Mutating a minibinder against a pyridoxamine 5'-phosphate oxidase family protein

The surface this binder covers consists of an exposed strand edge, the adjoining sheet face and nearby loops, and the helix near the target's C-terminus. The target is a pyridoxamine 5'-phosphate oxidase family protein from Actinophytocola, and the binder has 65 residues. All structures and binding effects here are computed, not measured.

Target sequence: MDGVSPDLNPGLARLLEPWPEPDLDEQAFPFVTVDEAGFPHVMLLCTPELLPAGDALLVAIASTTARANLTRTGTATLIAADGEVAHYAKLRVLATEEHPGFACLTCEVVWHMRDSLGIPLRPMEFHATPAIAANERWAGTRAALVALRDRSVRP

Starting binder: GRRRTVIQMFRDLAAFLEKEGEKRGAAPDDIVSAPVNLDGDTSKPPEYWADYSLKNKIIKTERIR

A model of the two together, with the target as the first chain:
């Protein structure tokens, strides 16, 4: 692990690019941290909260529990489904940028697996509506992620 | 000019904060705090507060103002 990290998988990065379509079911991506008792804590993210930035993944997190877990351990796992393939990405948090009510994480991928049983996967989903997008403040949190990416990644 | 990835940017910042901790005599579980620019440019007014956990190797930043 030291000195060598996999890049962000291009298939995973493409899966995270789309903005949720109004009134469609959109994938909810489990984001797993570990609590003080050693149990996994799971929260669900949508693509506005997940922004590829070169070899990094930028993540917007509002959950106070997940943020506390990350402060303690610095690690998380993202799970994503793409047809017959499950992506398991283990992440190390390098930095957080604090905002009122949420944090933007800069994560490196430290381990990645593509798992397939040859069986189509049906992920957990959000039914995306304009009301849900507003309540979750996707536009504002995405803007913070984009600004962070733009300050960091240069040609 | 040389490019920096976002990962390298934060690794460089962590290295700077490690050195600040050494200069201050910080203990291994201390937090080292400094005003910074994320690109490391000291010729400009700093835009962020950084709190660096020496134990966990995680940088927390918050914009000044």

Each design makes one mutation in the parent, meaning the best binder so far, and replaces it only if predicted affinity rises.

Ile7, in the binder's first helix, rests against target Asp55, Ala56, Leu94 and Glu108. What does p.Ile7Thr do?

Prediction: Predicted affinity is lower, and no reliable binding arrangement emerges. This parent may depend on isoleucine's larger nonpolar surface.

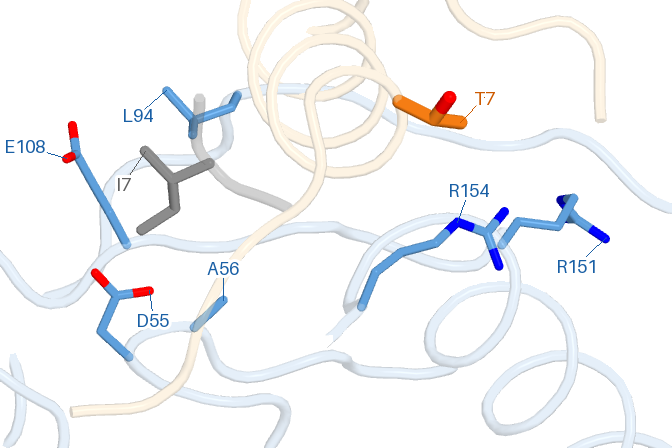
The p.Ile7Thr mutation is overlaid on the parent near target Asp55 and Leu94, with the old side chain gray, the new one orange and target residues blue. Here and below, any dashes link polar atoms that lie close in one sampled model; some don't hold up in repeat predictions, and the text doesn't count them.

Binder Thr61, in the third strand, pairs its backbone with target Thr96 and Glu98. How does p.Thr61Pro fare?

Prediction: It is predicted to diminish binding and leaves the binder's placement uncertain. Proline lacks an amide hydrogen, so it probably disrupts the pairing.

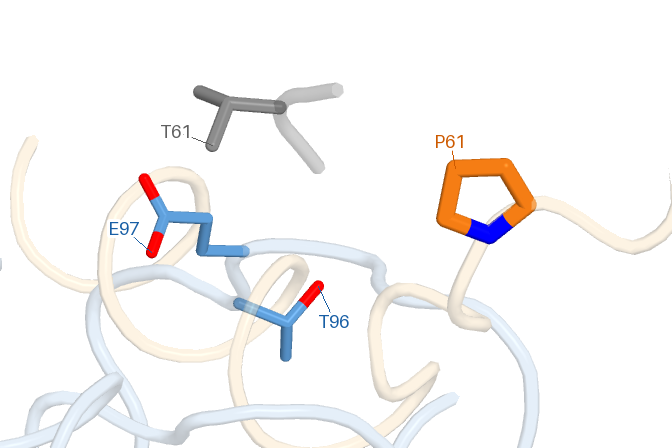
Overlay of p.Thr61Pro on the parent, beside target Thr96 and Glu97.

Binder loop residue Arg3 lies against target Arg154 and Pro155. What follows from p.Arg3Trp?

Prediction: Predicted affinity is about the same. Tryptophan only grazes target Val153, while binder Val6 gains contact with target Leu58. Arginine's contacts appear dispensable.

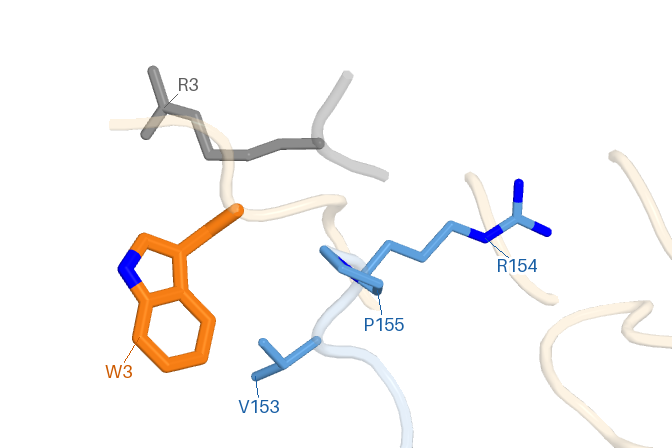
View of p.Arg3Trp with target Val153, Arg154 and Pro155.

What happens when p.Ile7Arg puts a positive charge where isoleucine meets target Asp55, Ala56, Leu94 and Glu108?

Prediction: This design has lower predicted affinity and no dependable pose. Despite the acidic neighbours, a long, flexible arginine may fit poorly.

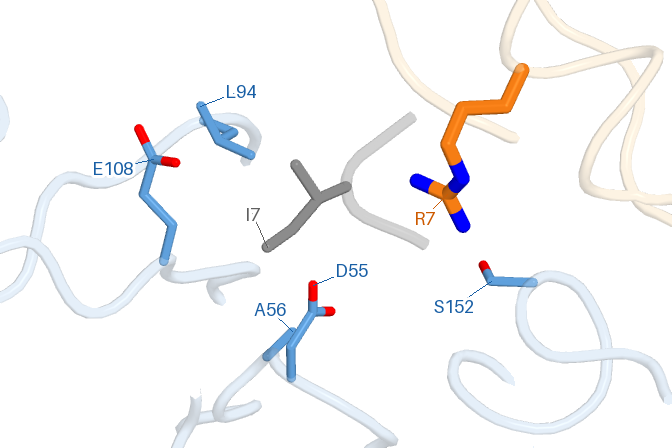
Overlay of p.Ile7Arg on the parent, near target Asp55, Leu94 and Glu108.

Val6, in the same binder helix, contacts target Thr106 and Ser152. What is the effect of p.Val6Asn?

Prediction: Asparagine is predicted to diminish binding, and the complex is poorly defined. Burying its polar amide in place of valine is probably costly.

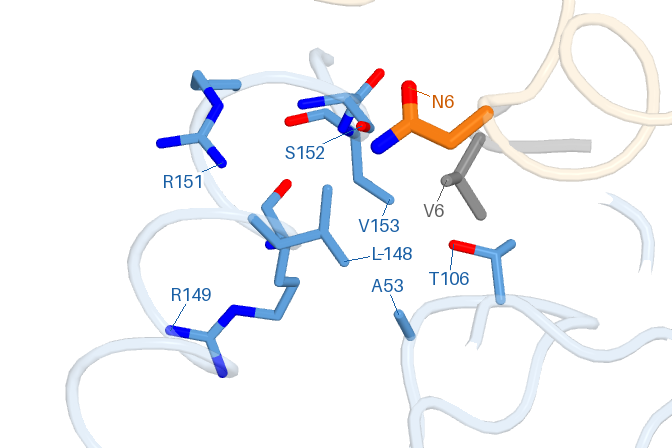
Overlay of p.Val6Asn on the parent, near target Thr106 and Ser152.

Lys57, in the binder's third strand, only brushes target Leu94. How does p.Lys57Phe compare?

Prediction: Predicted affinity is lower, with no convincing placement on the target. Lysine's marginal contact does not explain the loss.

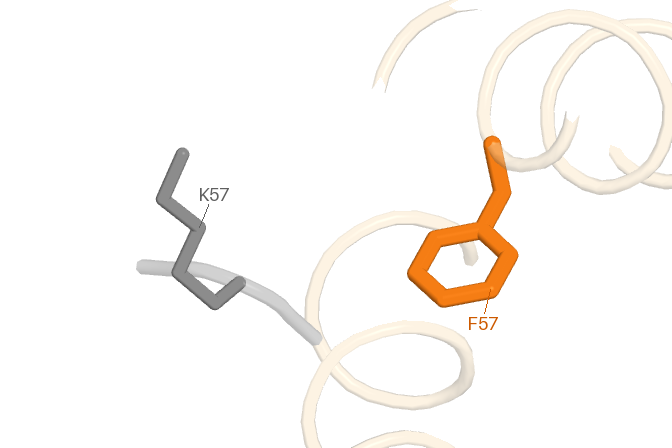
Overlay of p.Lys57Phe on the parent, with no target residue close enough to draw.

Along that strand, Lys60 makes glancing contact with target Thr71, Thr96 and Glu98. What does p.Lys60His do?

Prediction: It is predicted to boost binding, and this design becomes the parent. Histidine hydrogen-bonds to target Thr96, perhaps because its ring holds a polar group steadier than lysine can.

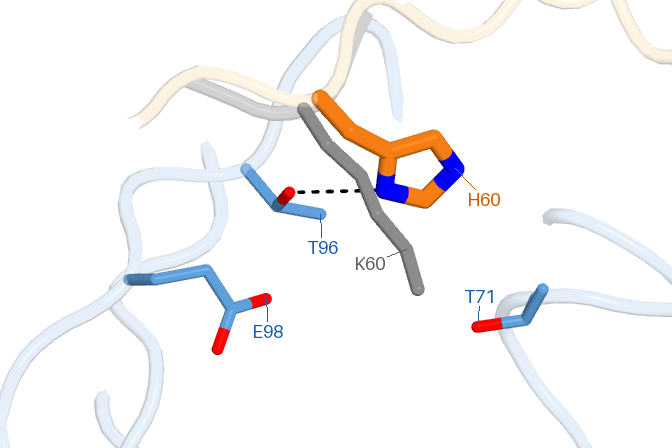
View of p.Lys60His with target Thr71, Thr96 and Glu98.

Besides pairing with the target strand, binder Thr61 bonds through its hydroxyl to the backbone of target Thr96. What follows from p.Thr61Leu?

Prediction: Predicted affinity is much higher, and Leu61 joins His60 in the parent. The hydroxyl bond disappears, but backbone pairing persists. Binder Thr5 and the Val6 backbone gain hydrogen bonds to target Asp55, while binder Val6 leaves target Thr106 and binder Phe10 leaves target Leu148. The benefit may come from the binder settling differently, since local contacts do not account for it.

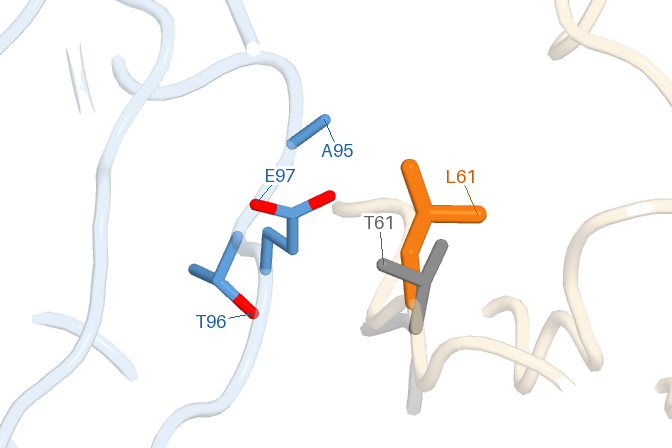
View of p.Thr61Leu with target Ala95, Thr96 and Glu97.

Binder Ile7 now bonds through its backbone to target Asp55 and still touches Ala56, Leu94 and Glu108. How does p.Ile7His fare?

Prediction: The result is lower predicted affinity. Histidine adds a hydrogen bond to target Asp55 but loses Ala56 and Leu94, suggesting that the bond cannot repay the lost packing.

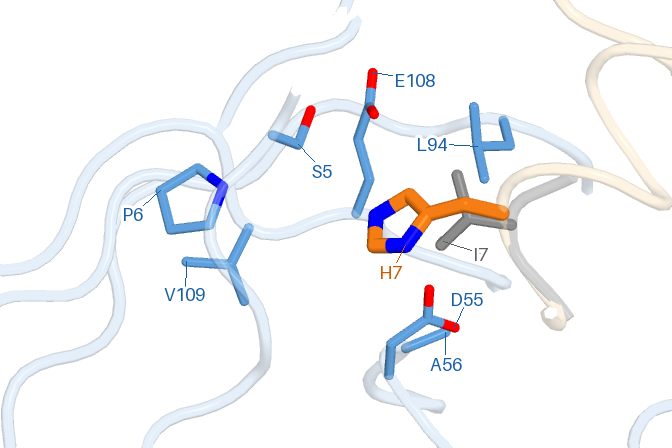
View of p.Ile7His with target Asp55, Ala56, Leu94 and Glu108.

Asp39, in a binder loop, has no consistent partner on the target. What is the effect of p.Asp39Tyr?

Prediction: Predicted affinity hardly moves. Tyrosine lies against target Ser152 and Arg154 and bonds to the Ser152 backbone. Contacts so near the chain's end may be too mobile to help.

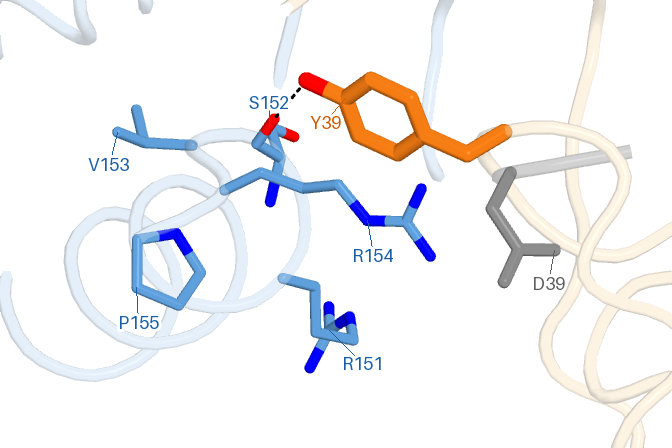
View of p.Asp39Tyr with target Ser152 and Arg154.

Binder Val6 now sits against target Ala56, Ser152 and Val153. What happens with p.Val6Lys?

Prediction: Lysine is predicted to diminish binding sharply. It keeps the backbone bond to target Asp55 and touches Ala53 and Ala56, but loses the target helix. As with asparagine, a polar side chain seems a poor substitute for compact, nonpolar valine.

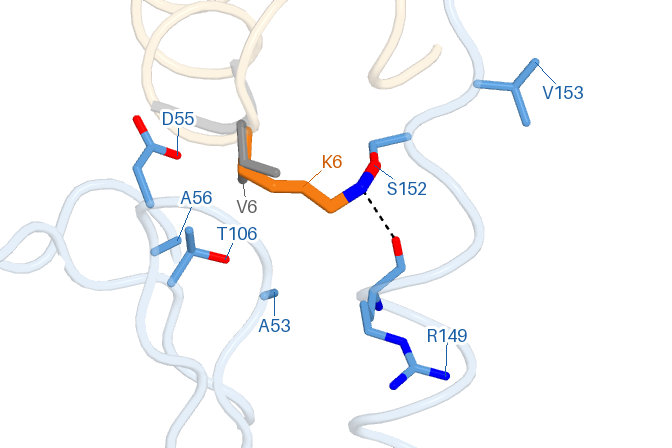
View of p.Val6Lys with target Ala53, Ala56, Ser152 and Val153.

Binder strand residue Ile58 skims target Leu70, Thr71, Gly74 and Val93 through Thr96. What does p.Ile58Phe do?

Prediction: Predicted affinity is far lower. The ring presses against target Leu70, Thr71, Gly74, Val93 and Leu94, and binder His60 reaches target Glu98. However, binder Thr5 and Val6 lose their bonds to target Asp55, so the added bulk may lever the binder out of position.

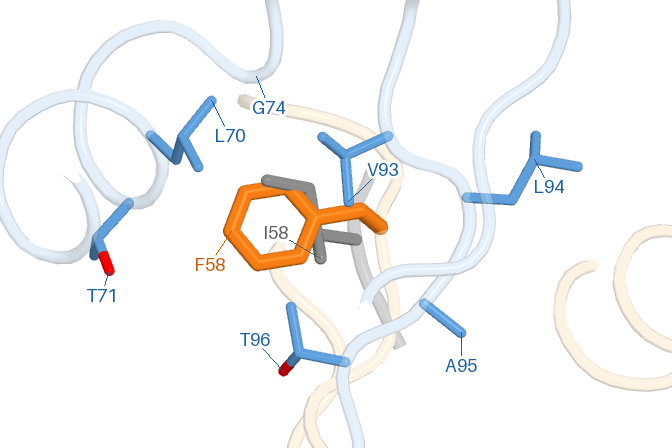
View of p.Ile58Phe with target Leu70, Thr71, Gly74 and Val93.

Binder Lys57 lightly touches target Val93 and Leu94 in this parent. How does p.Lys57Trp compare?

Prediction: Tryptophan gives much lower predicted affinity and no trustworthy pose. Together with phenylalanine, it suggests that aromatic rings are unwelcome here, though the contacts do not show why.

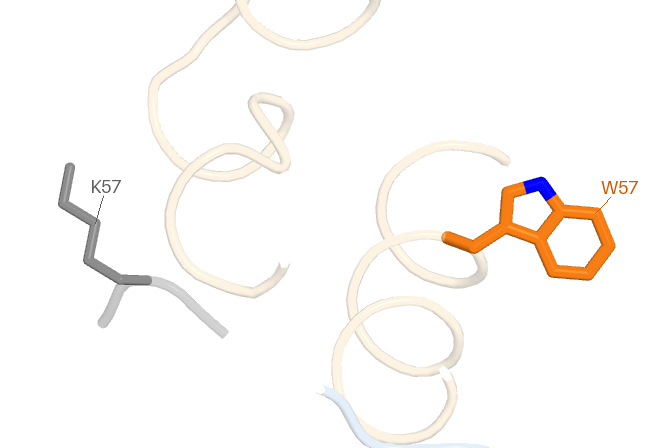
Overlay of p.Lys57Trp on the parent, with no target residue near enough to show.

With His60 and Leu61 in the binder, Ile7 meets target Asp55, Ala56, Leu94 and Glu108. What does p.Ile7Thr do in this setting?

Prediction: This time it is predicted to boost binding, and Thr7 is carried forward. Threonine, branched like isoleucine, keeps those contacts and adds a side-chain hydrogen bond to target Asp55. The same mutation set back the starting binder, so the intervening changes probably position the helix to use the hydroxyl.

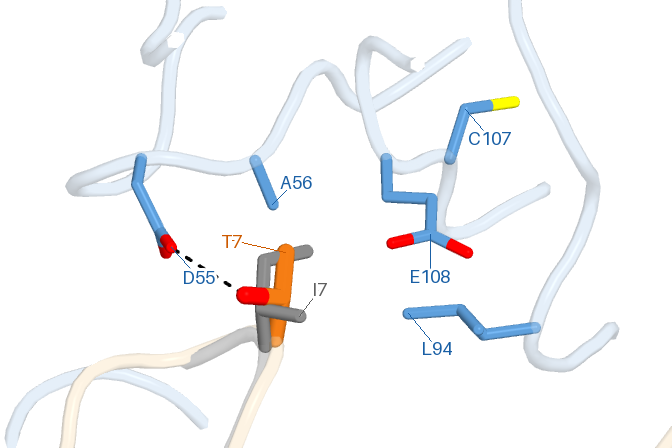
View of p.Ile7Thr with target Asp55, Ala56, Leu94 and Glu108.

Binder Arg63, in the third strand, lies against the similarly charged target Arg151. What follows from p.Arg63Tyr?

Prediction: Predicted binding is essentially unchanged. Tyrosine keeps the contact without the charge, implying that any repulsion costs little.

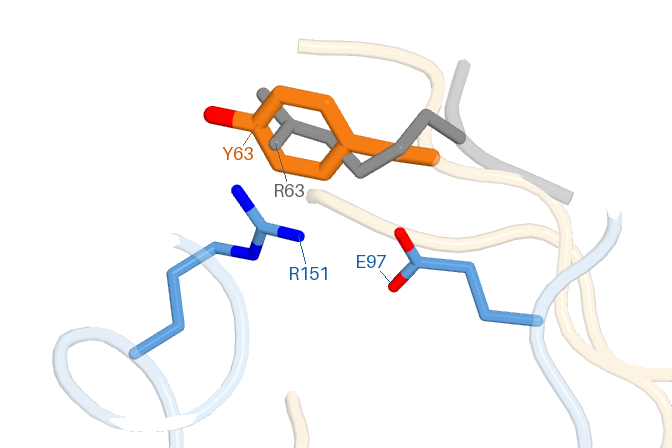
View of p.Arg63Tyr with target Glu97 and Arg151.

Binder Thr7 bonds to target Asp55 and nestles against Ala56, Leu94 and Glu108. How does p.Thr7Arg fare?

Prediction: Predicted affinity is lower. Arginine forms a salt bridge with target Glu108 and bonds to the backbones of target Pro6 and Val109. Losing the side-chain bond to Asp55 and the snug fit against Ala56 and Leu94 apparently outweighs these gains.

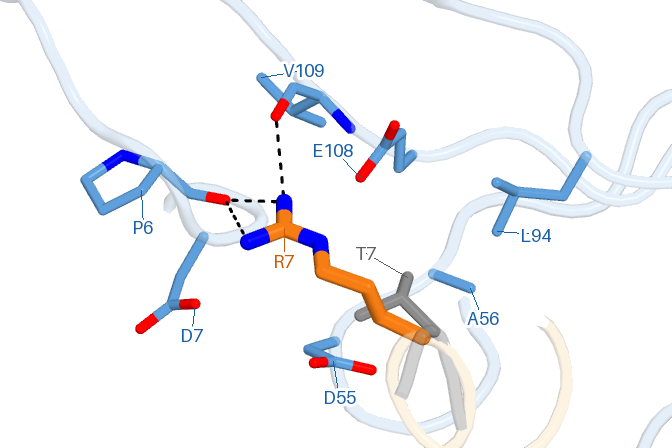
View of p.Thr7Arg with target Pro6, Asp55, Glu108 and Val109.

Binder Ile58 sits loosely beside the target's strand and its Leu70, Thr71 and Gly74. What is the effect of p.Ile58Leu?

Prediction: The design roughly matches the parent in predicted affinity. Leucine settles against target Val93, Ala95 and Thr96, and is probably tolerated because it adds no bulk.

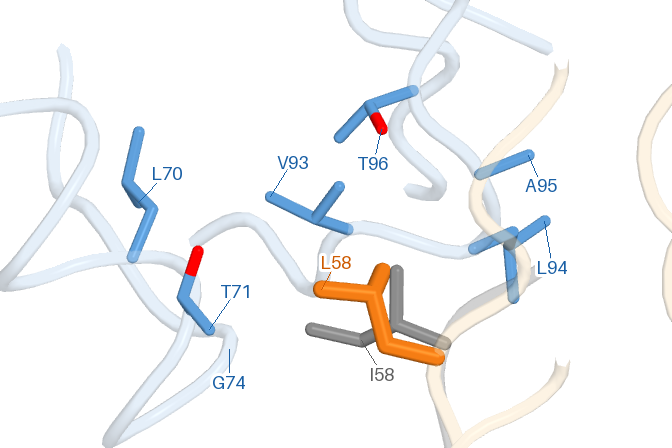
View of p.Ile58Leu with target Val93, Ala95 and Thr96.

Met9, in the binder's first helix, touches target Ser152 and Pro155. What happens with p.Met9Arg?

Prediction: Little changes in predicted affinity. Arginine keeps target Pro155 and trades Ser152 for a bond to the Arg154 backbone, while binder Asp39 loses its contact with Pro155. These changes may cancel.

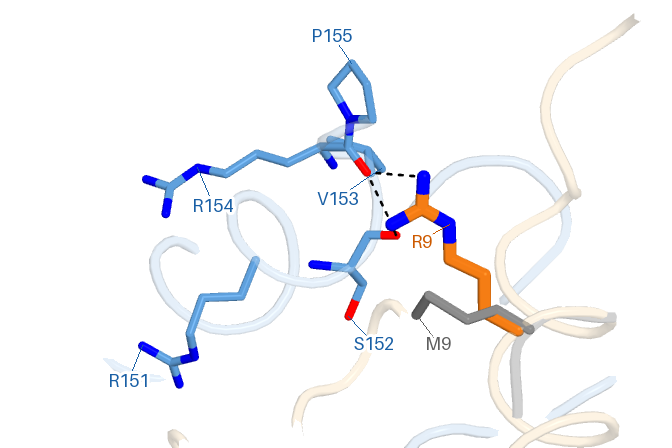
View of p.Met9Arg with target Ser152, Arg154 and Pro155.

Binder Leu61 pairs its backbone with target Thr96 and Glu98. What does restoring the starting residue, p.Leu61Thr, do?

Prediction: It is predicted to diminish binding greatly, and the binder has no clear placement. Leucine seems to support the whole arrangement even with Thr7 present, although its contacts do not reveal how.

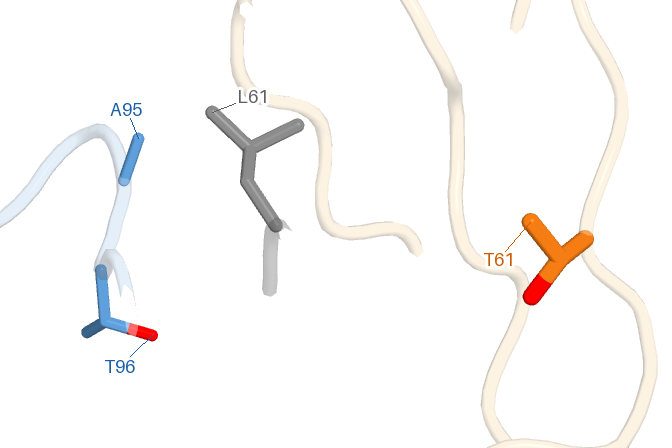
Overlay of p.Leu61Thr on the parent, beside target Ala95 and Thr96.

The best design overall carries p.Ile7Thr/p.Lys60His/p.Thr61Leu. Its predicted affinity is much higher than the starting binder's, and its interface is modelled with confidence.

Final binder: GRRRTVTQMFRDLAAFLEKEGEKRGAAPDDIVSAPVNLDGDTSKPPEYWADYSLKNKIIHLERIR

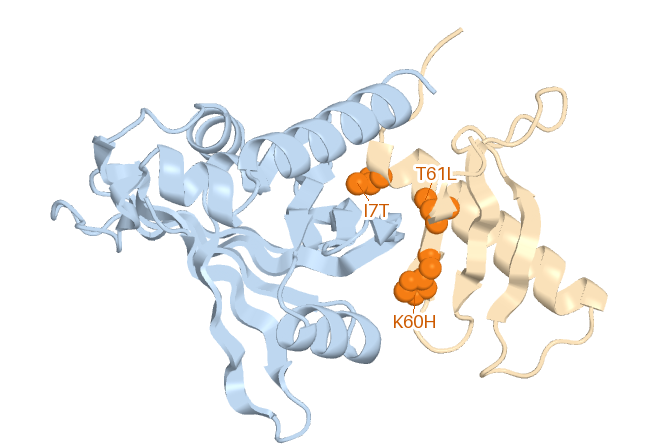
The final complex shows the target in pale blue, the binder in pale orange and the side chains of p.Ile7Thr/p.Lys60His/p.Thr61Leu as orange spheres.

The predictions favor a binder that holds this target with both a strand and a helix. In the strand, binder Ile59 and Leu61 pair with the backbone of target Leu94, Thr96 and Glu98. Leucine is strongly preferred to threonine at binder position 61, histidine at 60 supplies a bond to target Thr96, and isoleucine or leucine suits 58.

At the start of the helix, binder residues 5 to 7 gather hydrogen bonds around target Asp55. The predictions favor compact, nonpolar valine at 6 and a small branched residue at 7, with threonine preferred once His60 and Leu61 are present. Binder Phe10 covers target Leu94, Ala95 and Thr106, and binder Arg11 forms a salt bridge with target Glu108, though no mutation tests either.

The substitutions tried at binder positions 3, 9, 39 and 63 make little predicted difference. The predictions argue against proline at 61, aromatic rings at 57 or 58, asparagine or lysine at 6, and histidine or arginine at 7, even where these add contacts of their own.